# Side chains at a protein interface: a minibinder for an antibiotic biosynthesis monooxygenase

The target is an antibiotic biosynthesis monooxygenase from Pseudomonadota.

Target sequence: MPISIVSKLTCKDGKQAEMVLALKAMRTAVQENEPGTIFFLIHKCRKDPVAYYIVEQYADEEAGDAHGKSDAFKKSVDSLHEVVDKPPEHFSMDLIV

Starting binder, the first parent sequence: MSDPEELEIVREKISPDELVDIVDEAVDNNYNVTVIAELYDGEKITLDIEAGRMNANARWDLRWFALSDEVKEIRIRFRKAQ

This is the structural model for those sequences.
Amino acid sequence: MPISIVSKLTCKDGKQAEMVLALKAMRTAVQENEPGTIFFLIHKCRKDPVAYYIVEQYADEEAGDAHGKSDAFKKSVDSLHEVVDKPPEHFSMDLIV
Amino acid sequence: MSDPEELEIVREKISPDELVDIVDEAVDNNYNVTVIAELYDGEKITLDIEAGRMNANARWDLRWFALSDEVKEIRIRFRKAQ
Repeated sequence: MPISIVSKLTCKDGKQAEMVLALKAMRTAVQENEPGTIFFLIHKCRKDPVAYYIVEQYADEEAGDAHGKSDAFKKSVDSLHEVVDKPPEHFSMDLIV
Repeated sequence: MSDPEELEIVREKISPDELVDIVDEAVDNNYNVTVIAELYDGEKITLDIEAGRMNANARWDLRWFALSDEVKEIRIRFRKAQ
């Protein structure tokens, strides 16, 4: 059963370029190394200039676990701590259709 | 079946790898874990992880708790799940 995750990140004012660079690096690593990832897409909120959304889908729980344990995940999350205000808001969902 | 015993670790500094490893091991050994990050402004951010249910979202939050200069203290509470 595929699992979808939406994560909202709130960027520190003036750090948007660093946020986008780090998120793109994470997406590249996911695309290259994680065949269990169905999609990993980075979005900029239209109304809130400091809000970014990662929309992710994994084939199953094992694929999601592999993502969270990856070196790329650790490196990207650690680099992002300087540019985010707080931990992301996370929403995990089962695919219906 | 209920166990009132609660174990607690308090850290002012901890690496992100060490924090994740502590929590990951406890969750794998059938503990429910609560992690409380107290910020210098007095705000507290609480993360609850059920035994056996560690995930990428929790790993992100734990790493942020360990790395953020805004976090004064990290408190980890362990409760046996059964």

Every structure and binding effect below is a computed prediction; none has been measured.

## 1. Positions 17, 60, 61 and 68

Assessed Asp17Leu, Trp60Tyr, Asp61Thr and Ser68Met together; the binder is predicted to fall far short of the parent sequence, which is kept. In the parent, Trp60 on helix 2 packs against the target's Leu9, Met26, Ile54, Phe73, Val77, Leu80, Pro88 and His90. Its neighbor Asp61 hydrogen-bonds to the target's His90, while Asp17 (helix 1) and Ser68 (loop) make only slight contact. The variant has no reliable predicted placement, so its new contacts cannot be read. Tyr is smaller than Trp and may fill this broad site less well, but four swaps share the result.

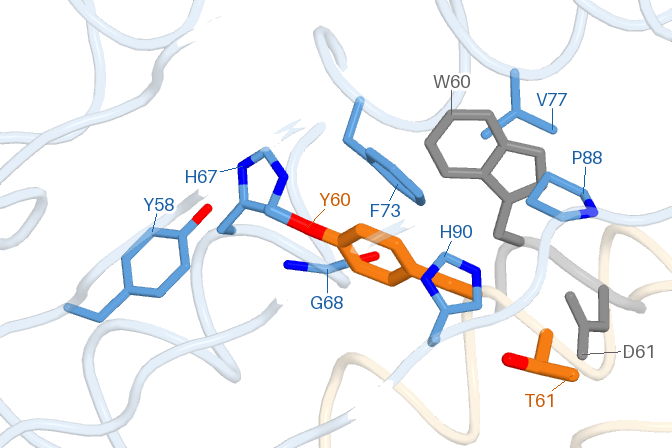
Trp60Tyr and Asp61Thr, with the old side chains in gray, the new ones in orange and target residues including Phe73, Val77, Pro88 and His90 in blue. In every panel, a dashed line is a polar contact in that particular model; the text counts only contacts that most of the models share.

## 2. Positions 16, 56, 57 and 67

For binding to the target, the combination of Pro16Asn, Ala56Phe, Asn57Tyr and Leu67Tyr is predicted to be strongly detrimental, and the parent sequence stands. Ala56, on helix 2, packs on the target's Phe73; Phe56 instead meets Ile3, Ile5, Gly64 and Asp65. Tyr57 touches the target's His90 and Ser92 but loses Asn57's hydrogen bonds to both. Tyr67 keeps His81 but not Asp78, and position 16 on helix 1 still grazes Asp78. The whole binder shifts, probably because the larger side chains at 56 and 57 do not fit the original arrangement.

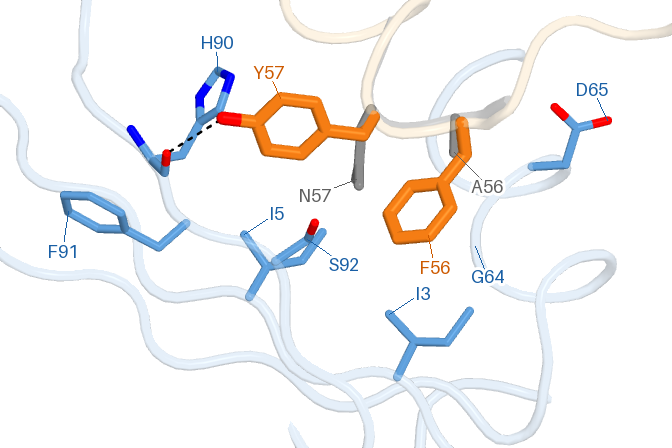
Ala56Phe and Asn57Tyr, with the old binder laid onto the new pose, near the target's Ile3, Ile5, Asp65, His90 and Ser92.

## 3. Positions 54 and 61

After Met54Leu and Asp61Asn, the predicted affinity for the target is higher, and this variant becomes the parent sequence. Position 54 lies in a loop, where Met's slight contact with the target's Asp65 disappears. On helix 2, Asp61 packs on the target's Pro87 and hydrogen-bonds to His90. Asn61 keeps the His90 bond and adds one from its side chain to the backbone of Pro88. Nearby, the binder's Arg53 gains a salt bridge with the target's Glu61. A neutral amide plausibly suits this polar spot better than a negative charge, though the two swaps are not separated.

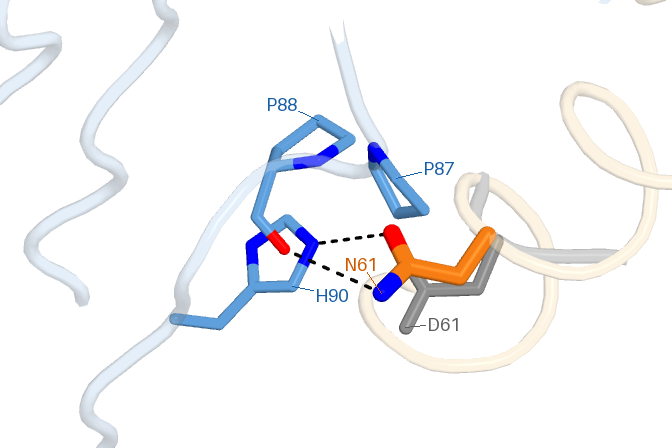
Asp61Asn beside the target's Pro87, Pro88 and His90.

## 4. Positions 16, 57, 59 and 65

The combined consequence of Pro16Gln, Asn57Phe, Arg59Leu and Phe65Ile for complex formation is a large predicted loss; the parent sequence is unchanged. Three of these positions are on helix 2. There, Asn57 hydrogen-bonds to the target's His90 and Ser92, Arg59 lies against Gly68 and Lys69 despite sharing Lys69's positive charge, and Phe65 packs on Pro87. Pro16, on helix 1, only grazes Asp78. No dependable placement is predicted for the variant. Phe57 is much bulkier than Asn57 and may crowd its surroundings, but the model cannot show this.

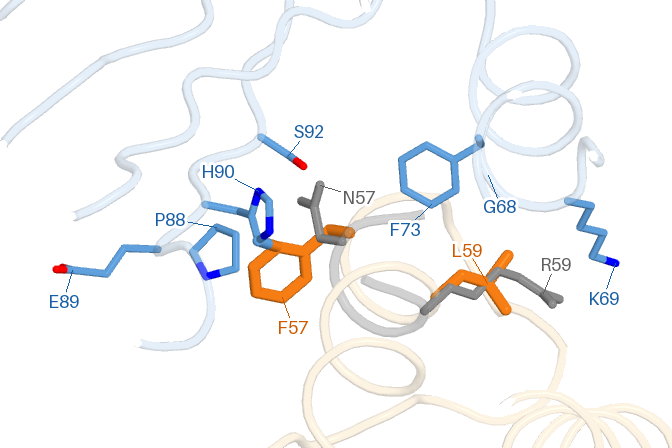
Asn57Phe and Arg59Leu, with the target's Gly68, Lys69, Phe73, His90 and Ser92 among the residues drawn.

## 5. Positions 60, 64 and 68

Assessed Trp60Phe, Trp64Tyr and Ser68Gln; the binder is predicted to underperform the parent sequence by a wide margin and is set aside. On helix 2, Phe60 still packs on the target's Phe73, Val77, Leu80 and Pro88, but loses Leu9, Met26, Ile54 and His90. Tyr64 keeps Trp64's packing on His81, Lys86 and Pro87 and its side-chain hydrogen bond to the backbone of Val84, and now also packs on Val84. Gln68, in the loop, still only grazes His81. The smaller ring at 60 is the likeliest weakness, since position 64 loses no contact.

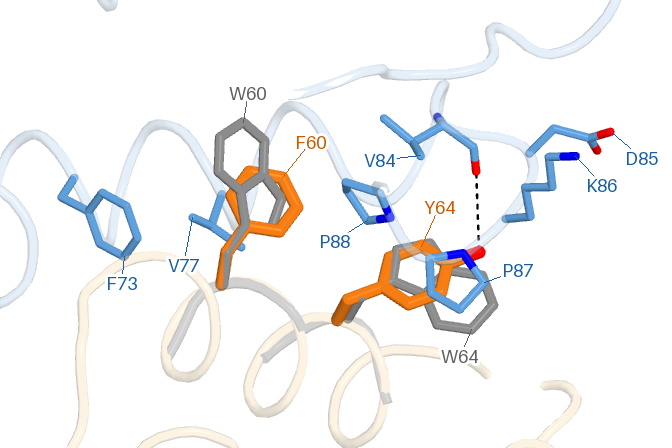
Trp60Phe and Trp64Tyr near the target's Phe73, Val77, Val84, Lys86 and Pro87.

## 6. Positions 56 and 67

For binding to the target, Ala56Met with Leu67Val is predicted to be detrimental, so the parent sequence carries on. Both positions are on helix 2. Met56 keeps the target's Phe73 and adds Ile5, His67 and Gly68, while Val67 retains Leu67's packing on Asp78 and His81. Elsewhere, the binder's Asn57 loses its hydrogen bond to the target's His90, and Trp60 loses Met26. The longer Met may disturb these neighbors, so that added contact at one position does not pay for losses around it.

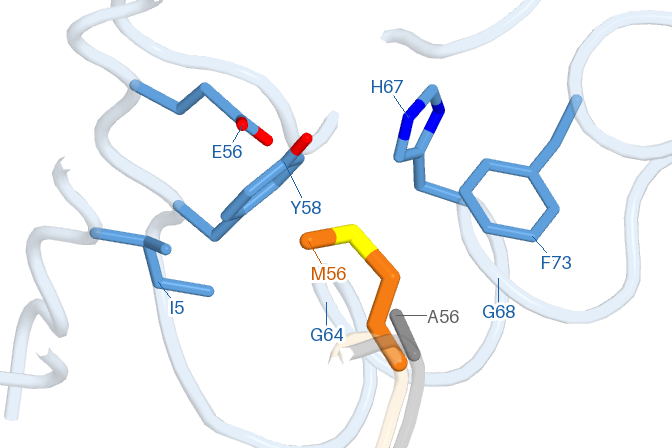
Ala56Met among the target's Ile5, His67, Gly68 and Phe73.

## 7. Positions 57 and 59

After Asn57His and Arg59Phe, the predicted affinity for the target is much lower, and the parent sequence remains. On helix 2, His57 packs on the target's His90 but makes neither of Asn57's hydrogen bonds. Phe59 gives up Gly68 and Lys69 for Phe73 and Lys74. The binder's Asp17 gains a salt bridge with the target's Lys74, yet Asn61 loses its bond to His90. The larger ring at 57 may contribute to the loss, though Arg59Phe could matter as much.

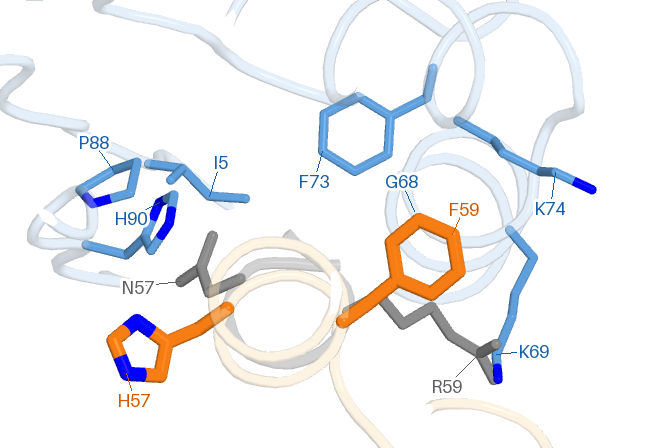
Asn57His and Arg59Phe near the target's Gly68, Lys69, Phe73, Lys74 and His90.

## 8. Positions 45, 56 and 64

The joint consequence of Ile45Trp, Ala56Ser and Trp64Tyr for complex formation is a predicted gain, and the variant becomes the new parent sequence. Trp45, on strand 3, packs on the target's Pro87 as Ile45 did, and Ser56 stays against Phe73. Tyr64, on helix 2, keeps Trp64's contacts and adds packing on Val84 and Pro88, plus a side-chain hydrogen bond to the backbone of Lys86. The binder's Ser68 also gains a hydrogen bond to the target's His81. Tyr's ring and polar hydroxyl plausibly suit this mixed surface, but the three swaps share the credit.

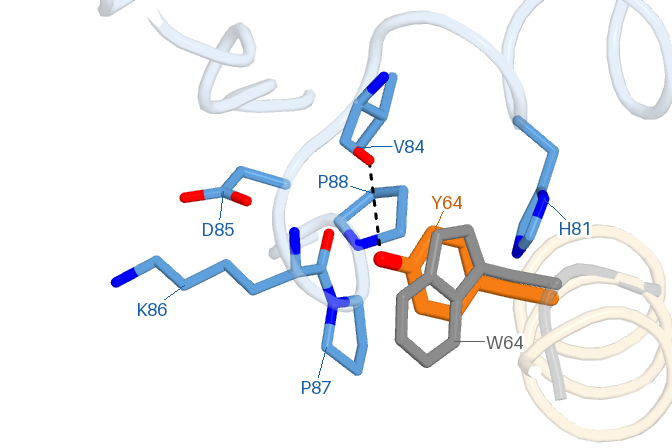
Trp64Tyr beside the target's His81, Val84, Lys86, Pro87 and Pro88.

## 9. Positions 53, 56, 63 and 68

Assessed Arg53Met, Ser56Asp, Arg63Met and Ser68Asn; the binder is predicted to underperform the parent sequence, which is retained. In its loop, Arg53 forms salt bridges with the target's Glu61 and Asp65; Met53 has no lasting contact. On helix 2, Asp56 packs on Gly68 and Phe73 but sits near the like charge of Asp65. Met63 packs on Phe73 and Val77 without Arg63's salt bridge to Asp78. Asn68 loses Ser68's hydrogen bond to His81. Negative Asp56 close to negative Asp65 is a likely source of strain, one among several changes.

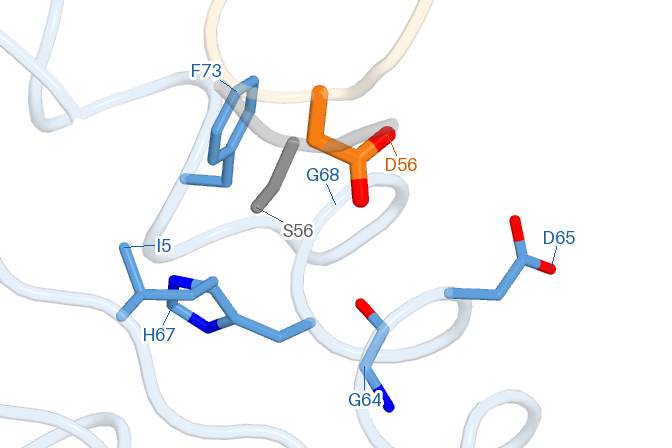
Ser56Asp near the target's Asp65, His67, Gly68 and Phe73.

## 10. Positions 59 and 67

For binding to the target, Arg59Lys plus Leu67Asp is predicted to be severely detrimental, leaving the parent sequence in place. On helix 2, Lys59 makes no lasting contact where Arg59 packs on the target's Gly68 and Lys69. Asp67 hydrogen-bonds to His81 but abandons Leu67's packing on Asp78 and His81. The binder's Ser56 gains a side-chain bond to the backbone of His67 and loses Phe73. Small, charged Asp probably cannot replace greasy Leu here, although Arg59Lys may also contribute.

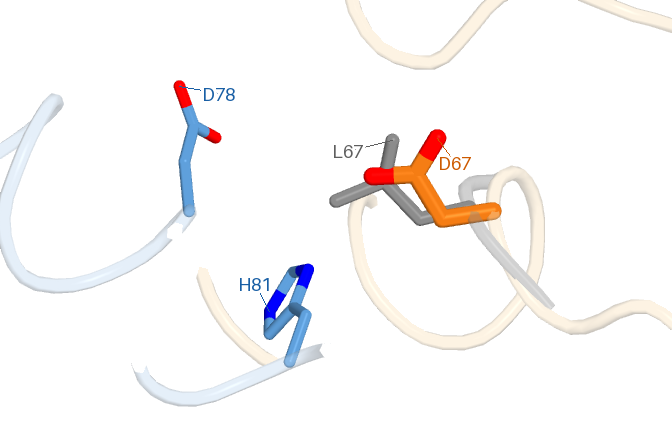
Leu67Asp beside the target's Asp78 and His81.

## 11. Positions 17, 53, 63 and 67

After Asp17Glu, Arg53Tyr, Arg63Leu and Leu67Ser, the predicted affinity for the target is far lower; the parent sequence holds. Position 17 loses only a slight contact with Lys74. Tyr53 keeps a hydrogen bond to the target's Glu61 but no contact with Asp65. On helix 2, Leu63 packs on Val77 alone, losing Lys74 and the salt bridge to Asp78, and Ser67 trades packing for a hydrogen bond to His81. An uncharged Leu63 cannot pair with Asp78, which may explain part of the drop.

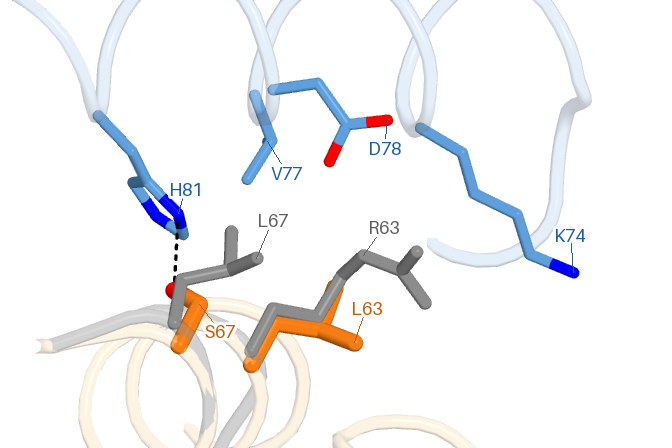
Arg63Leu and Leu67Ser near the target's Lys74, Val77, Asp78 and His81.

## 12. Positions 45 and 53

The consequence of Trp45Ile and Arg53Tyr for complex formation is a large predicted loss, and the parent sequence persists. Ile45, on strand 3, still packs on the target's Pro87. Tyr53, in the loop, packs on and hydrogen-bonds to Asp65 but loses both salt bridges. Farther away, the binder's Tyr64 loses its bonds to the backbones of Val84 and Lys86, and Ser68 loses His81. These contacts do not show which swap is responsible, or why the effect spreads.

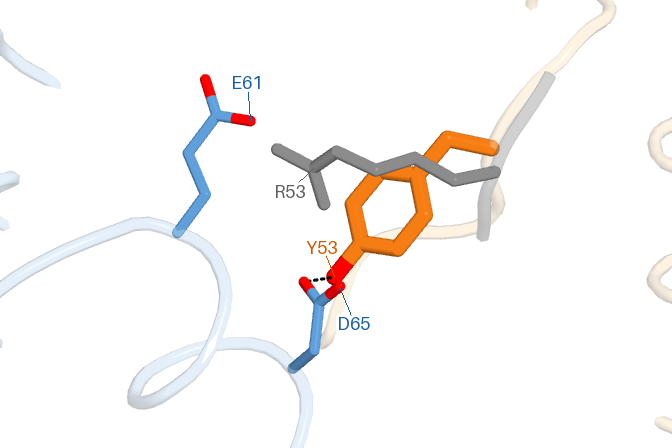
Arg53Tyr near the target's Glu61 and Asp65.

## 13. Positions 60 and 63

Assessed Trp60Phe and Arg63Lys; the binder is predicted to perform far below the parent sequence, which stays. Both positions are on helix 2. Phe60 keeps the target's Phe73, Val77, Leu80 and Pro88 but loses Leu9, Met26, Ile54 and His90. Lys63 packs only on Val77, without Arg63's contact with Lys74 or salt bridge to Asp78. The smaller Phe probably leaves part of Trp's site unfilled, while the weaker hold at 63 may add to the damage.

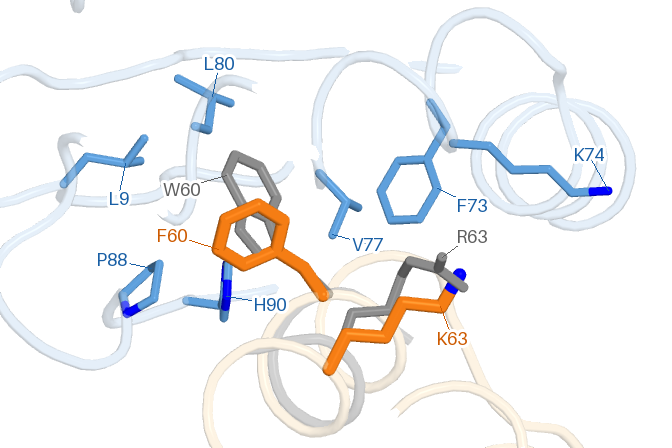
Trp60Phe and Arg63Lys among the target's Leu9, Phe73, Val77, Leu80 and His90.

## 14. Positions 16, 53, 57 and 59

For binding to the target, Pro16Glu, Arg53Tyr, Asn57Arg and Arg59Tyr together are predicted to be highly detrimental, and the parent sequence is kept. Arg57 gains a salt bridge with the target's Glu56 and a hydrogen bond to Tyr58, but loses those to His90 and Ser92. Tyr59 still packs on Gly68 and Lys69, whereas Tyr53 makes no lasting contact. On helix 1, Glu16 packs on Lys74 yet lies near Asp78, and the binder's Arg63 loses its salt bridge to that Asp78. Repulsion between Glu16 and Asp78 is one plausible cause.

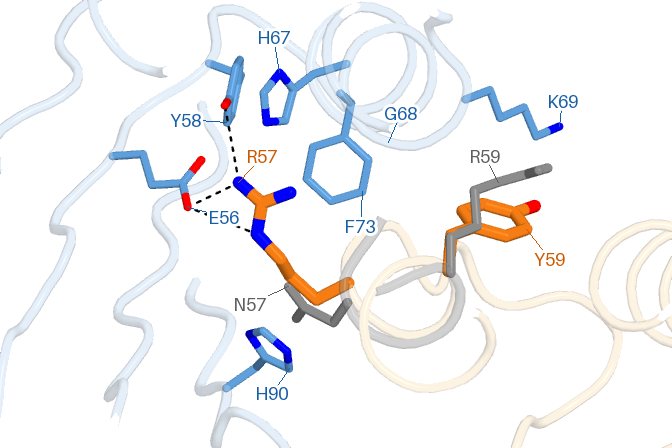
Asn57Arg and Arg59Tyr near the target's Glu56, Tyr58, Gly68, Lys69 and His90.

## 15. Positions 59 and 64

After Arg59Thr and Tyr64Val, the predicted affinity for the target is lower, and the parent sequence remains in use. On helix 2, Thr59 only brushes Gly68 and Phe73. Val64 packs on Pro87 alone, losing His81, Val84, Lys86 and Pro88 along with both hydrogen bonds to the target's backbone. Val has neither Tyr's ring nor its hydroxyl, a likely reason for the thinner contact, but the shortened side chain at 59 may count too.

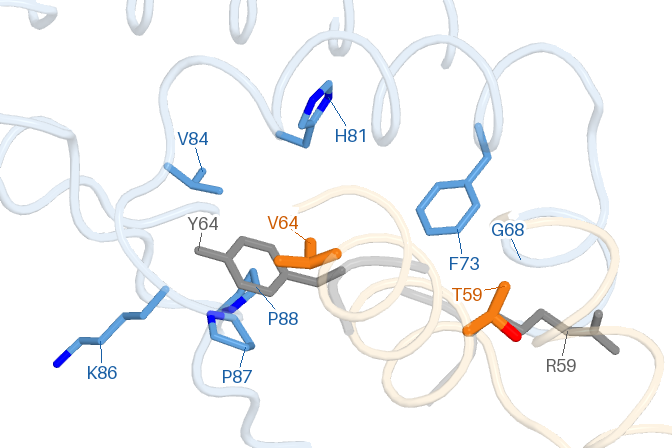
Arg59Thr and Tyr64Val near the target's Gly68, Phe73, Val84, Lys86 and Pro87.

## 16. Positions 56, 57 and 63

The consequence of Ser56Leu, Asn57Lys and Arg63Tyr for complex formation is a large predicted loss; the parent sequence is not replaced. All three positions are on helix 2. Leu56 keeps the target's Phe73 and adds Tyr58, His67 and Gly68. Lys57 packs on His90 without Asn57's hydrogen bonds. Tyr63 retains Lys74 and Val77 but not the salt bridge to Asp78. Bulkier side chains at 56 and 57 may fit poorly, even where they touch more of the target.

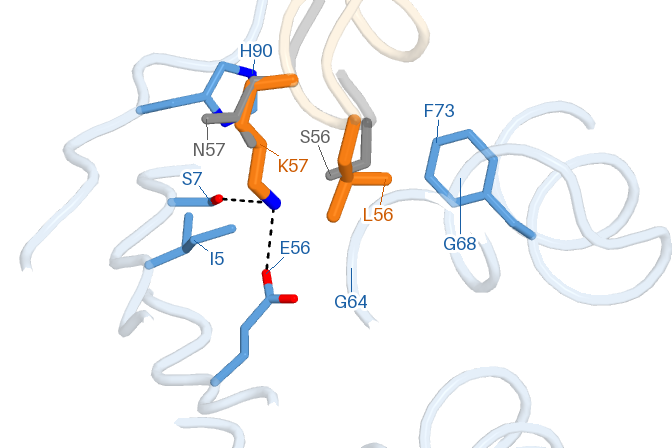
Ser56Leu and Asn57Lys near the target's Ile5, Glu56, Gly68, Phe73 and His90.

## 17. Positions 12, 53, 57 and 73

Assessed Glu12Lys, Arg53Lys, Asn57Gly and Glu73Arg; the binder is predicted to outperform the parent sequence and takes its place. Positions 12 (loop) and 73 (strand 4) have no lasting contact before or after. Lys53 only grazes the target's Asp65, losing Arg53's salt bridges. On helix 2, Gly57 has no side chain to bond His90 and Ser92, but its backbone hydrogen-bonds to His90. The binder's Arg59 also gains packing on Phe73. Tiny Gly may leave room for that backbone contact, though the gain belongs to all four swaps.

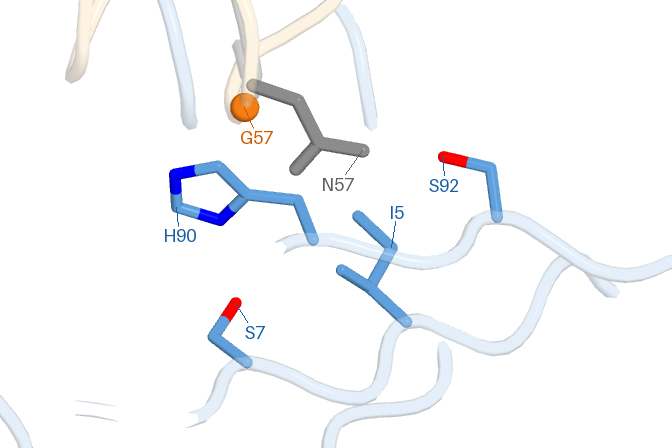
Asn57Gly near the target's Ile5, Ser7, His90 and Ser92.

## The resulting binder

The last variant is the best overall, with predicted binding far better than the starting binder's.

Final binder sequence: MSDPEELEIVRKKISPDELVDIVDEAVDNNYNVTVIAELYDGEKWTLDIEAGKLNSGARWNLRYFALSDEVKRIRIRFRKAQ

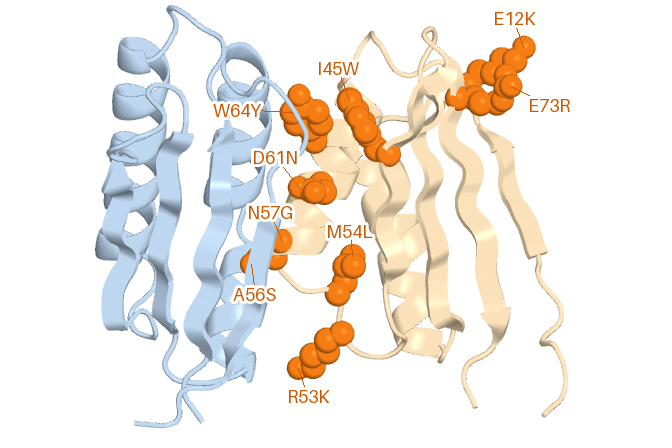
The whole final complex, with the target in pale blue, the binder in pale orange and the side chains that differ from the start as orange spheres.

## What this target wants from a binder

The predictions favor a helix 2 built around Trp60, whose large aromatic side chain spans the target's greasy site from Leu9 to His90; variants with Tyr or Phe there all fare far worse. Beside it, Tyr64 combines packing with hydrogen bonds to the target's backbone. Phe65 packs on Pro87, as does Trp45 on strand 3, though Ile45 makes that contact too.

Small residues suit positions 56 and 57. Ser56 fits against Phe73, while variants with Phe, Met, Leu or Asp there lose ground. Gly57 appears in the best design, whereas variants with larger side chains than Asn do worse.

Asn61 offers neutral polarity to His90 and Pro88. Arg63 pairs with Asp78, and every variant replacing it falls behind. So does every variant replacing Arg59, despite its closeness to Lys69, or Leu67, which packs on Asp78 and His81. At position 53, variants with Tyr or Met do worse, but Lys is tolerated in the best design, so Arg's salt bridges do not appear essential.

The predictions therefore advise against shrinking Trp60, crowding 56 and 57, or giving up the arginines at 59 and 63. Because every variant combines swaps, these are patterns, not proven effects of single residues.